# Designing a minibinder against methylated-DNA--protein-cysteine methyltransferase

The target is methylated-DNA--protein-cysteine methyltransferase from Anaeromyxobacter.

Target sequence: MSARLRYRSPVGILTVEASDEGVFGLSFGDRGPSRPGPSARARGHLDAAARALDDYFAGRPPSLPPLVLQGSAFQRRVWEALLAIPWGETRTYGEVAEALGAAGGARAVGGANHENPVAILVPCHRVVQARGRLGGYGGGVEVKRWLLAHEAAHGPVLRPA

Starting binder sequence: MSYLSEEEYERLKRTVRRFFDAEEEGDEEAVDEAFEEFIRFVTKTNRLKREIGSDDLSEEERARLKEVYEKSKAVKELILERLLRKLR

In silico complex, binder last:
């Protein structure tokens, strides 16, 4: 039994899902009404996700709640590599494959990128094709452009001296 | 600083103009190309800014990087405004 949060954002309604272990889903579109779930732990993860999304759309790099990324070992390695891509930067599918030691595996990385269960917070939108194409995106290419432009507009936060 | 001569800045302005022209014409391939060129430039700038705090930038280089960032921010805001309208 999972908890669900309907989140209104500049790119439309988002649906966030959590268990006691953490956030396991973030998708574009309305997947049903908000549901607090059976436990305070799951509700706490949804609250943390909402704060992360508030920060994200305010132009601040988010502090992530615990994530439960269910997939193959290869998929999880890809998703963890996405988390290393800094705010306001992009990588190509080939660059991600090389970072994982899977040179020539850009197509497999693309598949794993497409299967990302927690959009935005696991930043699959930061991975683009070579030759000036953005590539596909679960929320549509216009949302991908928006997210990239948003991050570009609010570049990395400068640390105090 | 290797990224922003006056010539490169003028090129960025032309790329932004091309983005809006292509959008008005409905040329999606040209929109993608112009947008990617813009994002590639900003990504390089953000990488350099992330490394700010090392001693390999002079005060003049740091000032120019800040100027580039502010100009590119204004351009980014115009693009973001257009994209948000489309998602409406």
């Amino acid at each position: 039994m999972s908890a669900r949060l309907r989140y209104r954002s500049p790119v439309g309604i988002l649906t966030v899902e959590a268990s006691d272990e953490g956030v396991f889903g973030l998708s574009f579109g309305d997947r049903g009404p908000s549901r607090p779930g059976p436990s305070a732990r799951a509700r706490g993860h949804l609250d943390a996700a909402a704060r992360a999304l508030d920060d994200y759309f305010a132009g601040r790099p988010p502090s992530l709640p615990p994530l439960v990324l269910q997939g193959s070992a290869f998929q999880r390695r890809v998703w963890e590599a996405l988390l290393a891509i800094p705010w306001g930067e992009t990588r190509t599918y080939g660059e991600v494959a090389e970072a994982l030691g899977a040179a020539g595996g850009a197509r497999a990385v693309g598949g794993a990128n497409h299967e990302n269960p927690v959009a935005i917070l696991v930043p699959c939108h930061r991975v683009v094709q070579a030759r000036g194409r953005l590539g596909g995106y679960g929320g549509g290419v216009e949302v991908k452009r928006w997210l990239l432009a948003h991050e570009a507009a609010h570049g990395p936060v400068l640390r105090p001296a | 600083m290797s990224y922003l001569s006056e010539e490169e800045y003028e090129r960025l302005k032309r790329t932004v103009r091309r983005f809006f022209d292509a959008e008005e014409e409905g040329d999606e391939e040209a929109v993608d190309e112009a947008f990617e060129e813009f994002i590639r430039f900003v990504t390089k700038t953000n990488r350099l800014k992330r490394e700010i705090g090392s001693d390999d930038l002079s005060e003049e280089e740091r000032a120019r990087l800040k100027e580039v960032y502010e100009k590119s921010k204004a351009v980014k805001e115009l693009i973001l405004e257009r994209l948000l309208r489309k998602l409406r």

All structures and binding effects described here are computed, not measured.

## Step 1

Q: What does V31I+F35M+R47Q, all in the binder's second helix, do to the starting design?

A: Predicted affinity decreases sharply. Originally, the binder's Phe35 rests against target Leu134, Arg145, Leu148 and Ala149, while Val31 grazes target Arg145. Binder Arg47 forms a salt bridge with target Glu89 and a hydrogen bond to the backbone of target Thr90. The variant has no reliable modelled position on the target, so no single mutation can be blamed. The starting design stays.

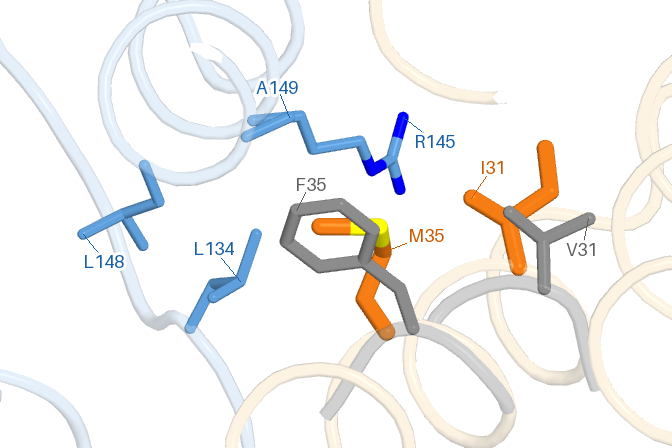
F35M and V31I, with old side chains in gray, new ones in orange, and target Leu134, Arg145, Leu148 and Ala149 in blue. Only one of the repeated predictions is pictured each time, with dashes for its possible hydrogen bonds; a bond that most other predictions lack is treated as absent in the text.

## Step 2

Q: How does N46Y+R47N, at neighboring positions in the second helix, fare?

A: It is strongly disfavored by the calculation and is dropped. Binder Asn46, which hydrogen-bonds to the backbone of target Gly88, becomes a bulky aromatic, and position 47 loses the charge that pairs with target Glu89. Either could matter, but the new complex is too uncertain to tell.

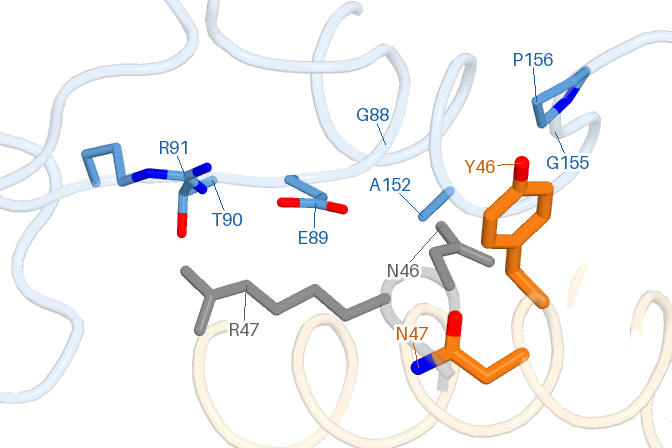
N46Y and R47N, shown with target Gly88, Glu89, Thr90 and Arg91.

## Step 3

Q: What happens with F35M+R47P+Y69A, spanning the second and third helices?

A: Predicted affinity is much lower, and the starting design stands. Besides replacing the binder's Phe35 and Arg47 again, this removes its Tyr69, which touches target Gly155 and hydrogen-bonds to that residue's backbone. Proline also tends to disrupt helices. Without a dependable bound structure, these remain possible causes only.

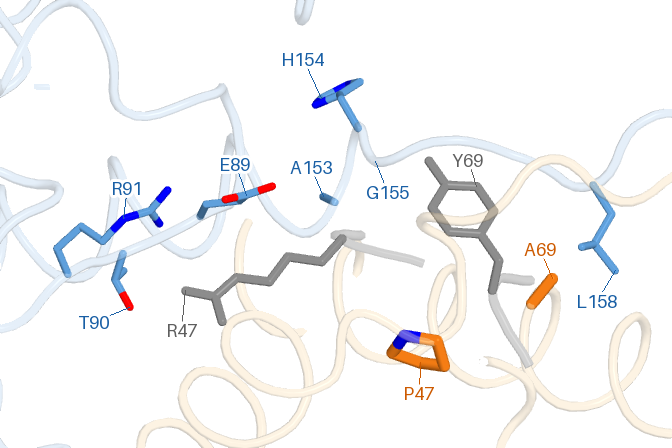
Y69A and R47P, shown with target Glu89, Thr90, His154 and Gly155.

## Step 4

Q: Does D32W+R47G+L84V raise or lower predicted affinity?

A: It decreases greatly, so the mutations are discarded. Binder Asp32 normally forms a salt bridge with target Arg145, which tryptophan cannot do. Valine shortens binder Leu84, which lies against target Pro10 and Trp146, and glycine removes the binder's Arg47 side chain entirely. No trustworthy placement emerges to separate these effects.

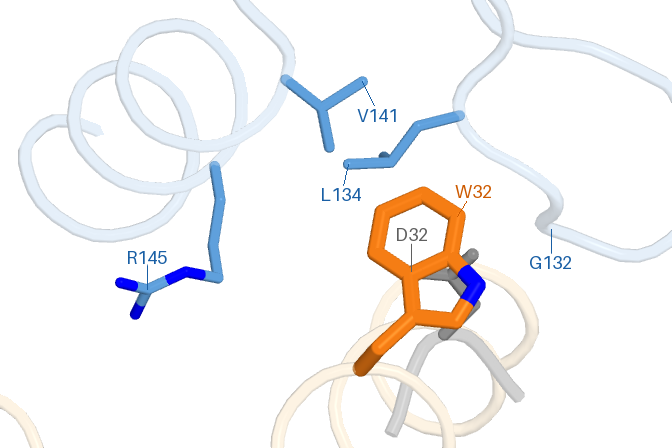
D32W, shown with target Gly132, Leu134, Val141 and Arg145.

## Step 5

Q: What is the effect of E28D+R47D+Y69W?

A: Predicted affinity is lower, and the starting design remains. Binder position 28, near target Glu142, stays acidic, and position 69 loses the hydroxyl suited to bonding with target Gly155. Aspartate at binder position 47 could turn attraction to target Glu89 into repulsion, although the variant's bound arrangement is unresolved.

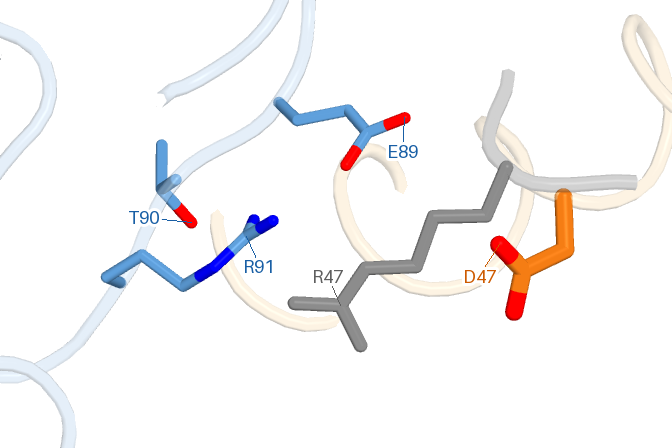
R47D, with the variant overlaid on the earlier design's pose beside target Glu89, Thr90 and Arg91.

## Step 6

Q: How does the design respond to T43R+L87M, in the second and third helices?

A: Predicted affinity is about the same, and the pair is not kept. Binder Thr43 touches target Glu89, whereas Arg43 hydrogen-bonds to target Thr90. Binder Met87 meets the same target residues as the leucine: Val11, Glu142, Val143 and Trp146. Elsewhere, binder Glu29 gains a salt bridge with target Arg133, while binder Arg47 loses its bond to target Thr90. Gains and losses may cancel.

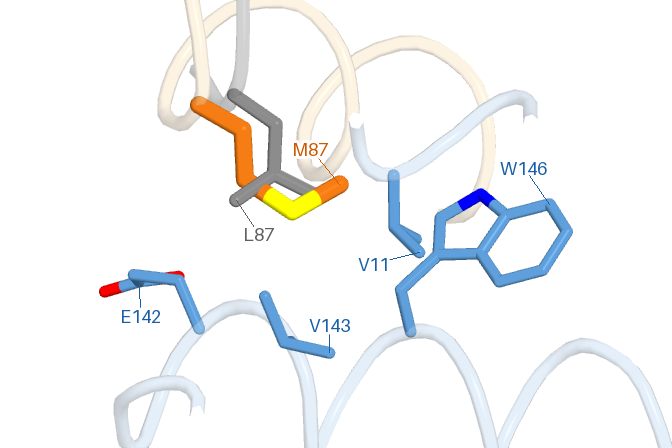
L87M, shown with target Val11, Glu142, Val143 and Trp146.

## Step 7

Q: What comes of I39N+R47Y in the second helix?

A: The calculation strongly disfavors it, and it is set aside with no credible bound structure. Binder Ile39 lies against target Leu148, a hydrophobic partner poorly suited to asparagine. Every disfavored variant so far replaces binder Arg47, suggesting that its salt bridge matters in the starting arrangement, but none changes it alone.

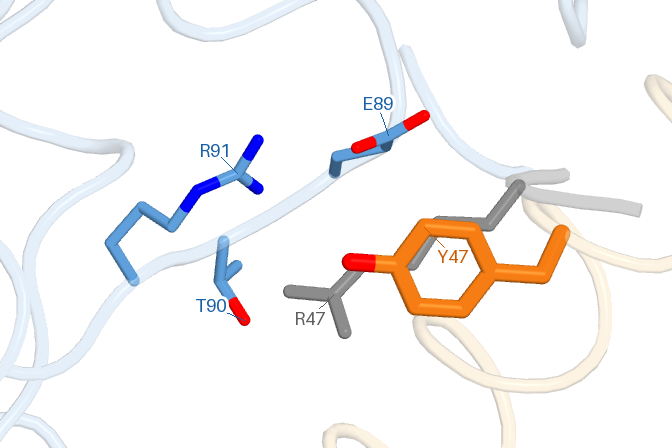
R47Y, with the variant overlaid on the earlier design's pose beside target Glu89, Thr90 and Arg91.

## Step 8

Q: What does N46K do on its own?

A: Predicted affinity increases greatly, making this the best design so far. Where Asn46 bonds to target Gly88, the binder's Lys46 hydrogen-bonds to the backbone of target Glu151, Ala152, His154 and Pro156, and also lies against target Val157. A target helix ends here, and the free carbonyl oxygens at such an end probably suit lysine's positively charged tip.

The binder also shifts. Its Ile39 gains contact with target Ala149 and Ala152, and its Val42 with target Ala153. Its Glu36 leaves target Gly132, and its Arg47 loses the bond to target Thr90 but escapes the like charge of target Arg91.

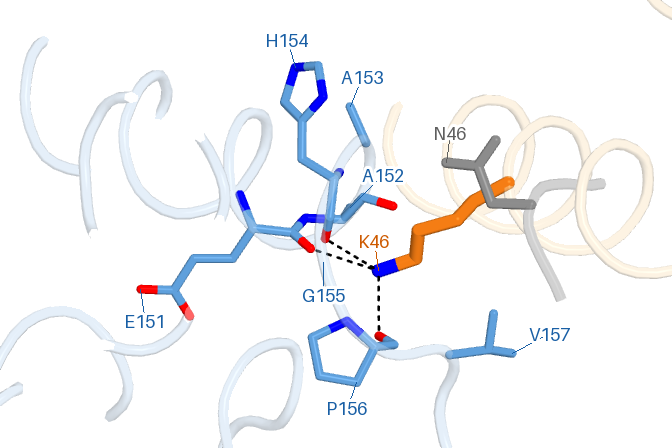
N46K, with the old binder overlaid on the new pose beside target Glu151 through Val157.

## Step 9

Q: With Lys46 in place, how does K73M+L87M in the third helix fare?

A: Predicted affinity is far lower, so only N46K carries forward. Binder Lys73 has no persistent target partner, and Leu87 sits against target Val11, Glu142, Val143 and Trp146. The variant cannot be placed reliably. Since L87M appears tolerated in step 6, the contacts offer no clear explanation.

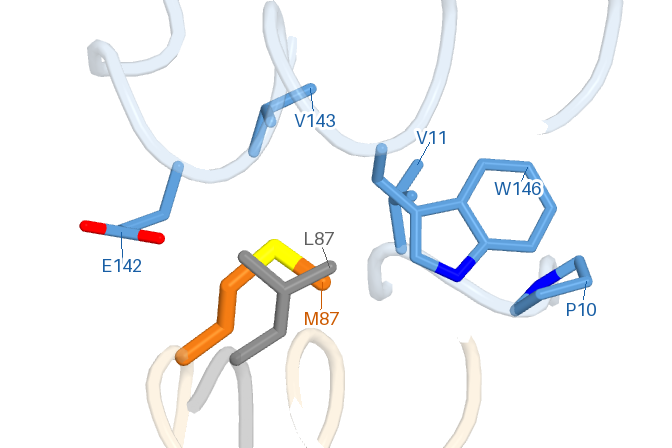
L87M, shown with target Pro10, Val11, Glu142, Val143 and Trp146.

## Step 10

Q: What about F19L+E23F+K76Y, in the first and third helices?

A: Predicted affinity is higher, and all three mutations are kept. Binder Leu19 gives up the contact Phe19 makes with target Arg145. Binder Phe23 only skims target Glu142 and Arg145, and Tyr76 touches target Ala153 as the lysine does. Elsewhere, binder Glu36 regains target Gly132, while Leu87 loses target Trp146. These modest changes do not clearly explain the gain.

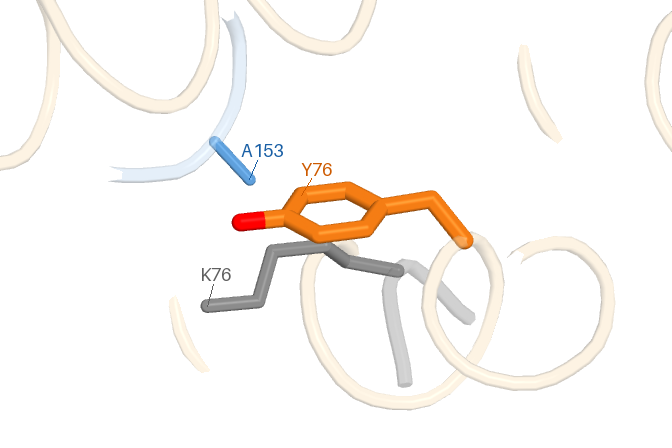
K76Y, shown with target Ala153.

## Step 11

Q: How does E28A+E36K+L83I compare with the best design so far?

A: It is heavily disfavored by the calculation and is dropped. Binder Ala28 loses the salt bridge Glu28 now makes with target Arg145. Binder Lys36 merely brushes target Arg131 and Gly132, whereas the glutamate rests on that glycine. Binder Ile83 retains leucine's contacts with target Arg145 and Trp146. Removing negative charge beside this arginine-rich surface is a plausible cause.

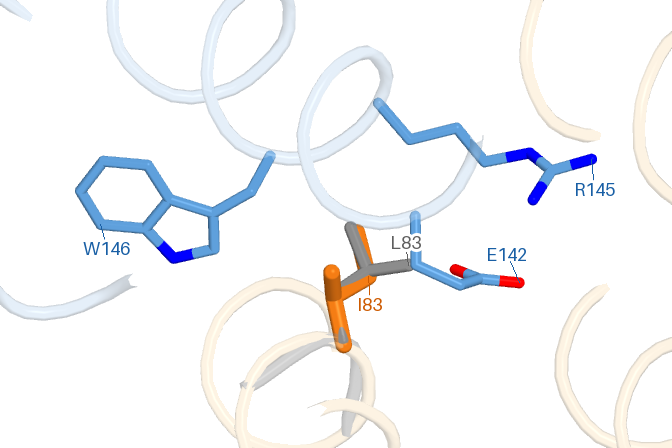
L83I, shown with target Glu142, Arg145 and Trp146.

## Step 12

Q: What do two glutamines, F23Q+E36Q, bring?

A: Predicted affinity decreases steeply, and neither is kept. Binder Gln23 still grazes target Arg145, though no longer Glu142, and Gln36 still rests on target Gly132. The contacts change too little to explain the drop, although losing an aromatic ring or a negative charge may contribute.

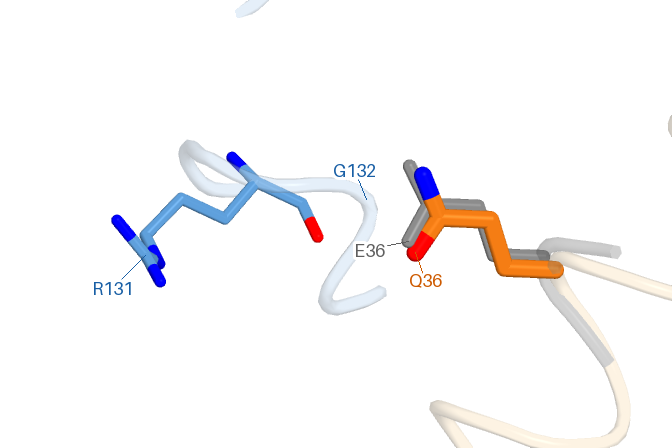
E36Q, shown with target Arg131 and Gly132.

## Step 13

Q: Is V31A+L84R, in the second and third helices, favored or disfavored?

A: The calculation disfavors it by a wide margin, and the best design so far stays. Binder Val31 now sits against target Arg145, which alanine hardly reaches. Binder Arg84 keeps leucine's contact with target Pro10 but loses Trp146. Both mutations reduce nonpolar packing, a likely shared cost.

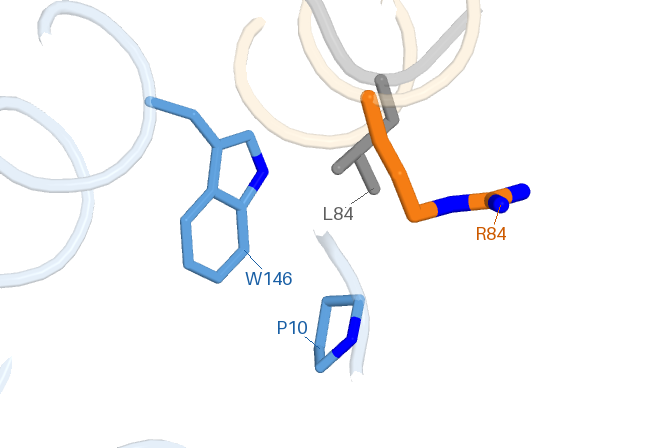
L84R, shown with target Pro10 and Trp146.

## Step 14

Q: What follows from T43R+L84V+L87R?

A: Predicted affinity is much lower, so the set is discarded. Binder Arg43 reaches target Ala152 and Leu158, where threonine only skims the alanine. Binder Val84 keeps target Trp146 but loses Pro10. Binder Arg87 trades leucine's packing against target Val11, Glu142 and Val143 for a hydrogen bond to the backbone of target Gly139. The new contacts apparently cannot replace the lost hydrophobic ones.

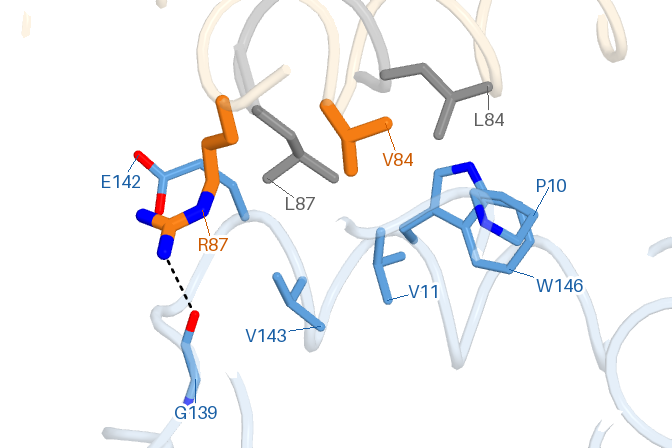
L87R and L84V, shown with target Pro10, Val11, Gly139, Glu142, Val143 and Trp146.

## Step 15

Q: What does E28G alone do in the second helix?

A: Predicted affinity decreases, and binder Glu28 stays. Glycine makes no lasting target contact, removing both the salt bridge with target Arg145 and the like-charge approach to target Glu142. The attraction may outweigh the repulsion, though glycine could also weaken the helix.

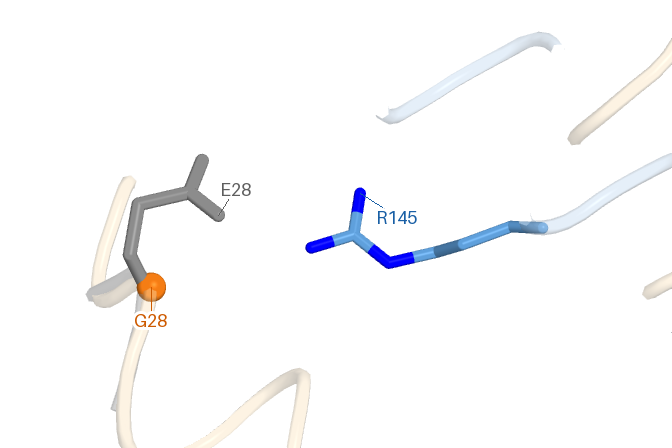
E28G, shown with target Arg145.

## Step 16

Q: How does D32N+R47K+L87N turn out?

A: Predicted affinity is far lower, and the mutations are dropped. Binder position 32 loses the charge that pairs with target Arg145, and position 87 turns polar where leucine meets target Val11 and Val143. Binder Arg47 by now simply leans on target Val157. The variant's placement is uncertain, leaving each mutation's share unknown.

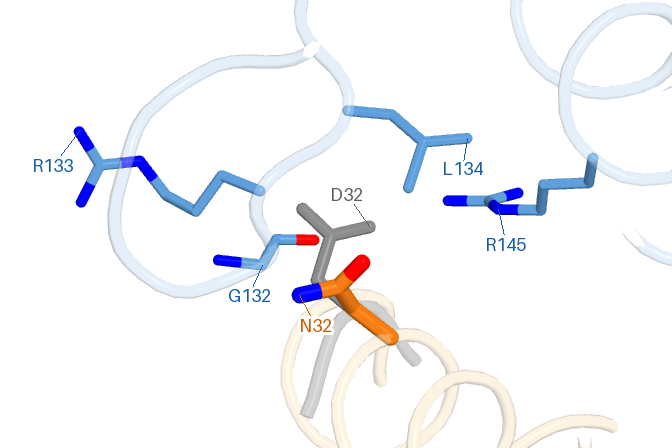
D32N, with the variant overlaid on the earlier design's pose beside target Gly132, Arg133, Leu134 and Arg145.

## Step 17

Q: What is the result of D32Q+I39Y in the second helix?

A: The pair is strongly disfavored by the calculation and is not kept. Binder position 32 again loses its charge opposite target Arg145. Tyrosine may also be too large for the space binder Ile39 fills against target Leu148, Ala149 and Ala152. No dependable complex is available to check either idea.

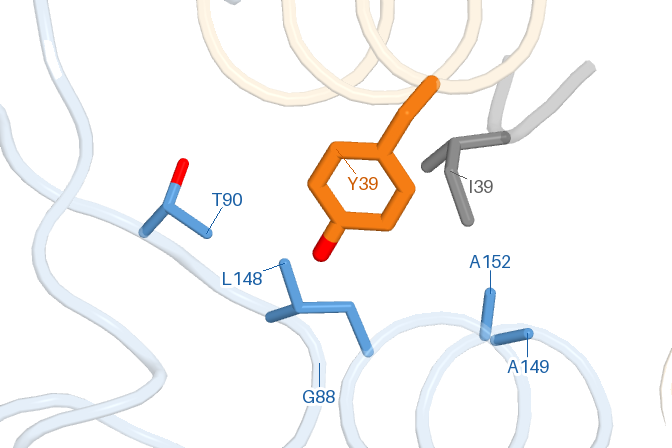
I39Y, shown with target Gly88, Thr90, Leu148, Ala149 and Ala152.

## Step 18

Q: How does I39L+L80M, in the second and third helices, fare?

A: Predicted affinity increases, and both mutations are kept. Binder Leu39 retains target Leu148 and Ala149 but releases Ala152. Binder Met80 reaches target Trp146, Ala149 and His150, where leucine meets only the alanine. Binder Tyr76 also gains target Ala149, while Phe35 loses target Leu134 and Leu148, and Leu84 loses target Pro10. Methionine's longer, flexible chain may cover the target helix better, but neither mutation is tested alone.

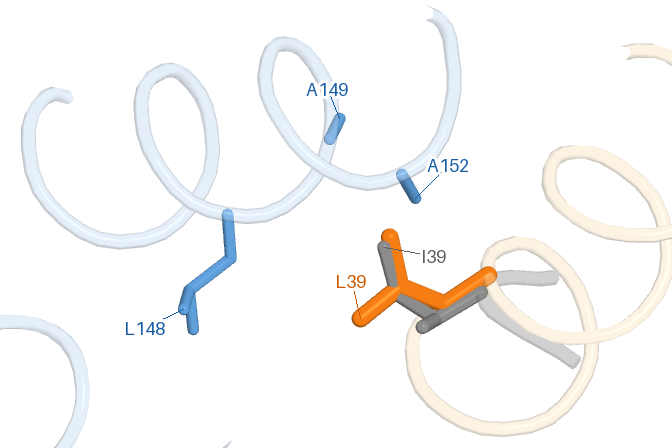
I39L, shown with target Leu148, Ala149 and Ala152.

## What the target wants from a binder

The best design overall carries F19L+E23F+I39L+N46K+K76Y+L80M. Its predicted affinity is far higher than the starting design's, and its interface is modelled with confidence.

Final binder sequence: MSYLSEEEYERLKRTVRRLFDAFEEGDEEAVDEAFEEFLRFVTKTKRLKREIGSDDLSEEERARLKEVYEKSKAVYELIMERLLRKLR

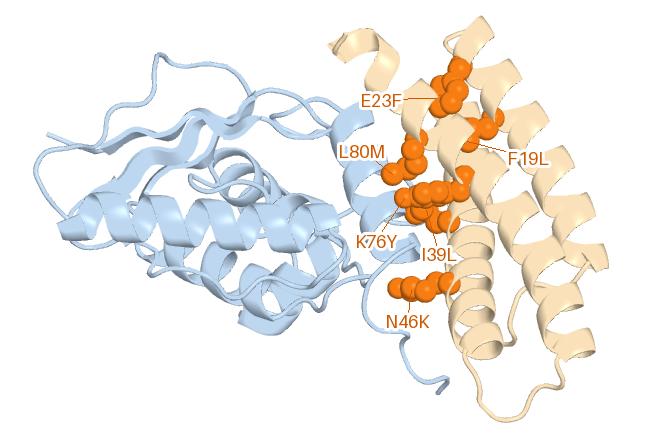
The whole final complex, with the target in pale blue, the binder in pale orange and side chains that differ from the start as orange spheres.

The predictions favor laying the binder's second and third helices along the target helix running from Val141 to Ala153. The clearest preference is for lysine at binder position 46, bonding to the backbone where that helix ends. They also favor acidic side chains facing the target's arginines: binder Glu28 and Asp32 pair with target Arg145, and binder Glu29 with target Arg133. Of these, only Glu28 is tested alone.

Elsewhere, the favored surface is largely hydrophobic. Binder Val31, Phe35, Leu39, Val42 and Tyr76 together cover target Arg145, Leu148, Ala149, Ala152 and Ala153. Binder Met80, Leu83 and Leu84 gather around target Trp146, and binder Leu84 and Leu87 meet target Val11.

The calculation disfavors variants that remove the binder's negative charge at 28, 32 or 36, put polar or charged residues at 84 or 87, shorten 31 or 84, or place asparagine or tyrosine at 39. Every variant replacing binder Phe35 or Arg47 is also disfavored, although Arg47 is not among the final contacts. Most of these warnings come from combined mutations, so they are less certain for any single position.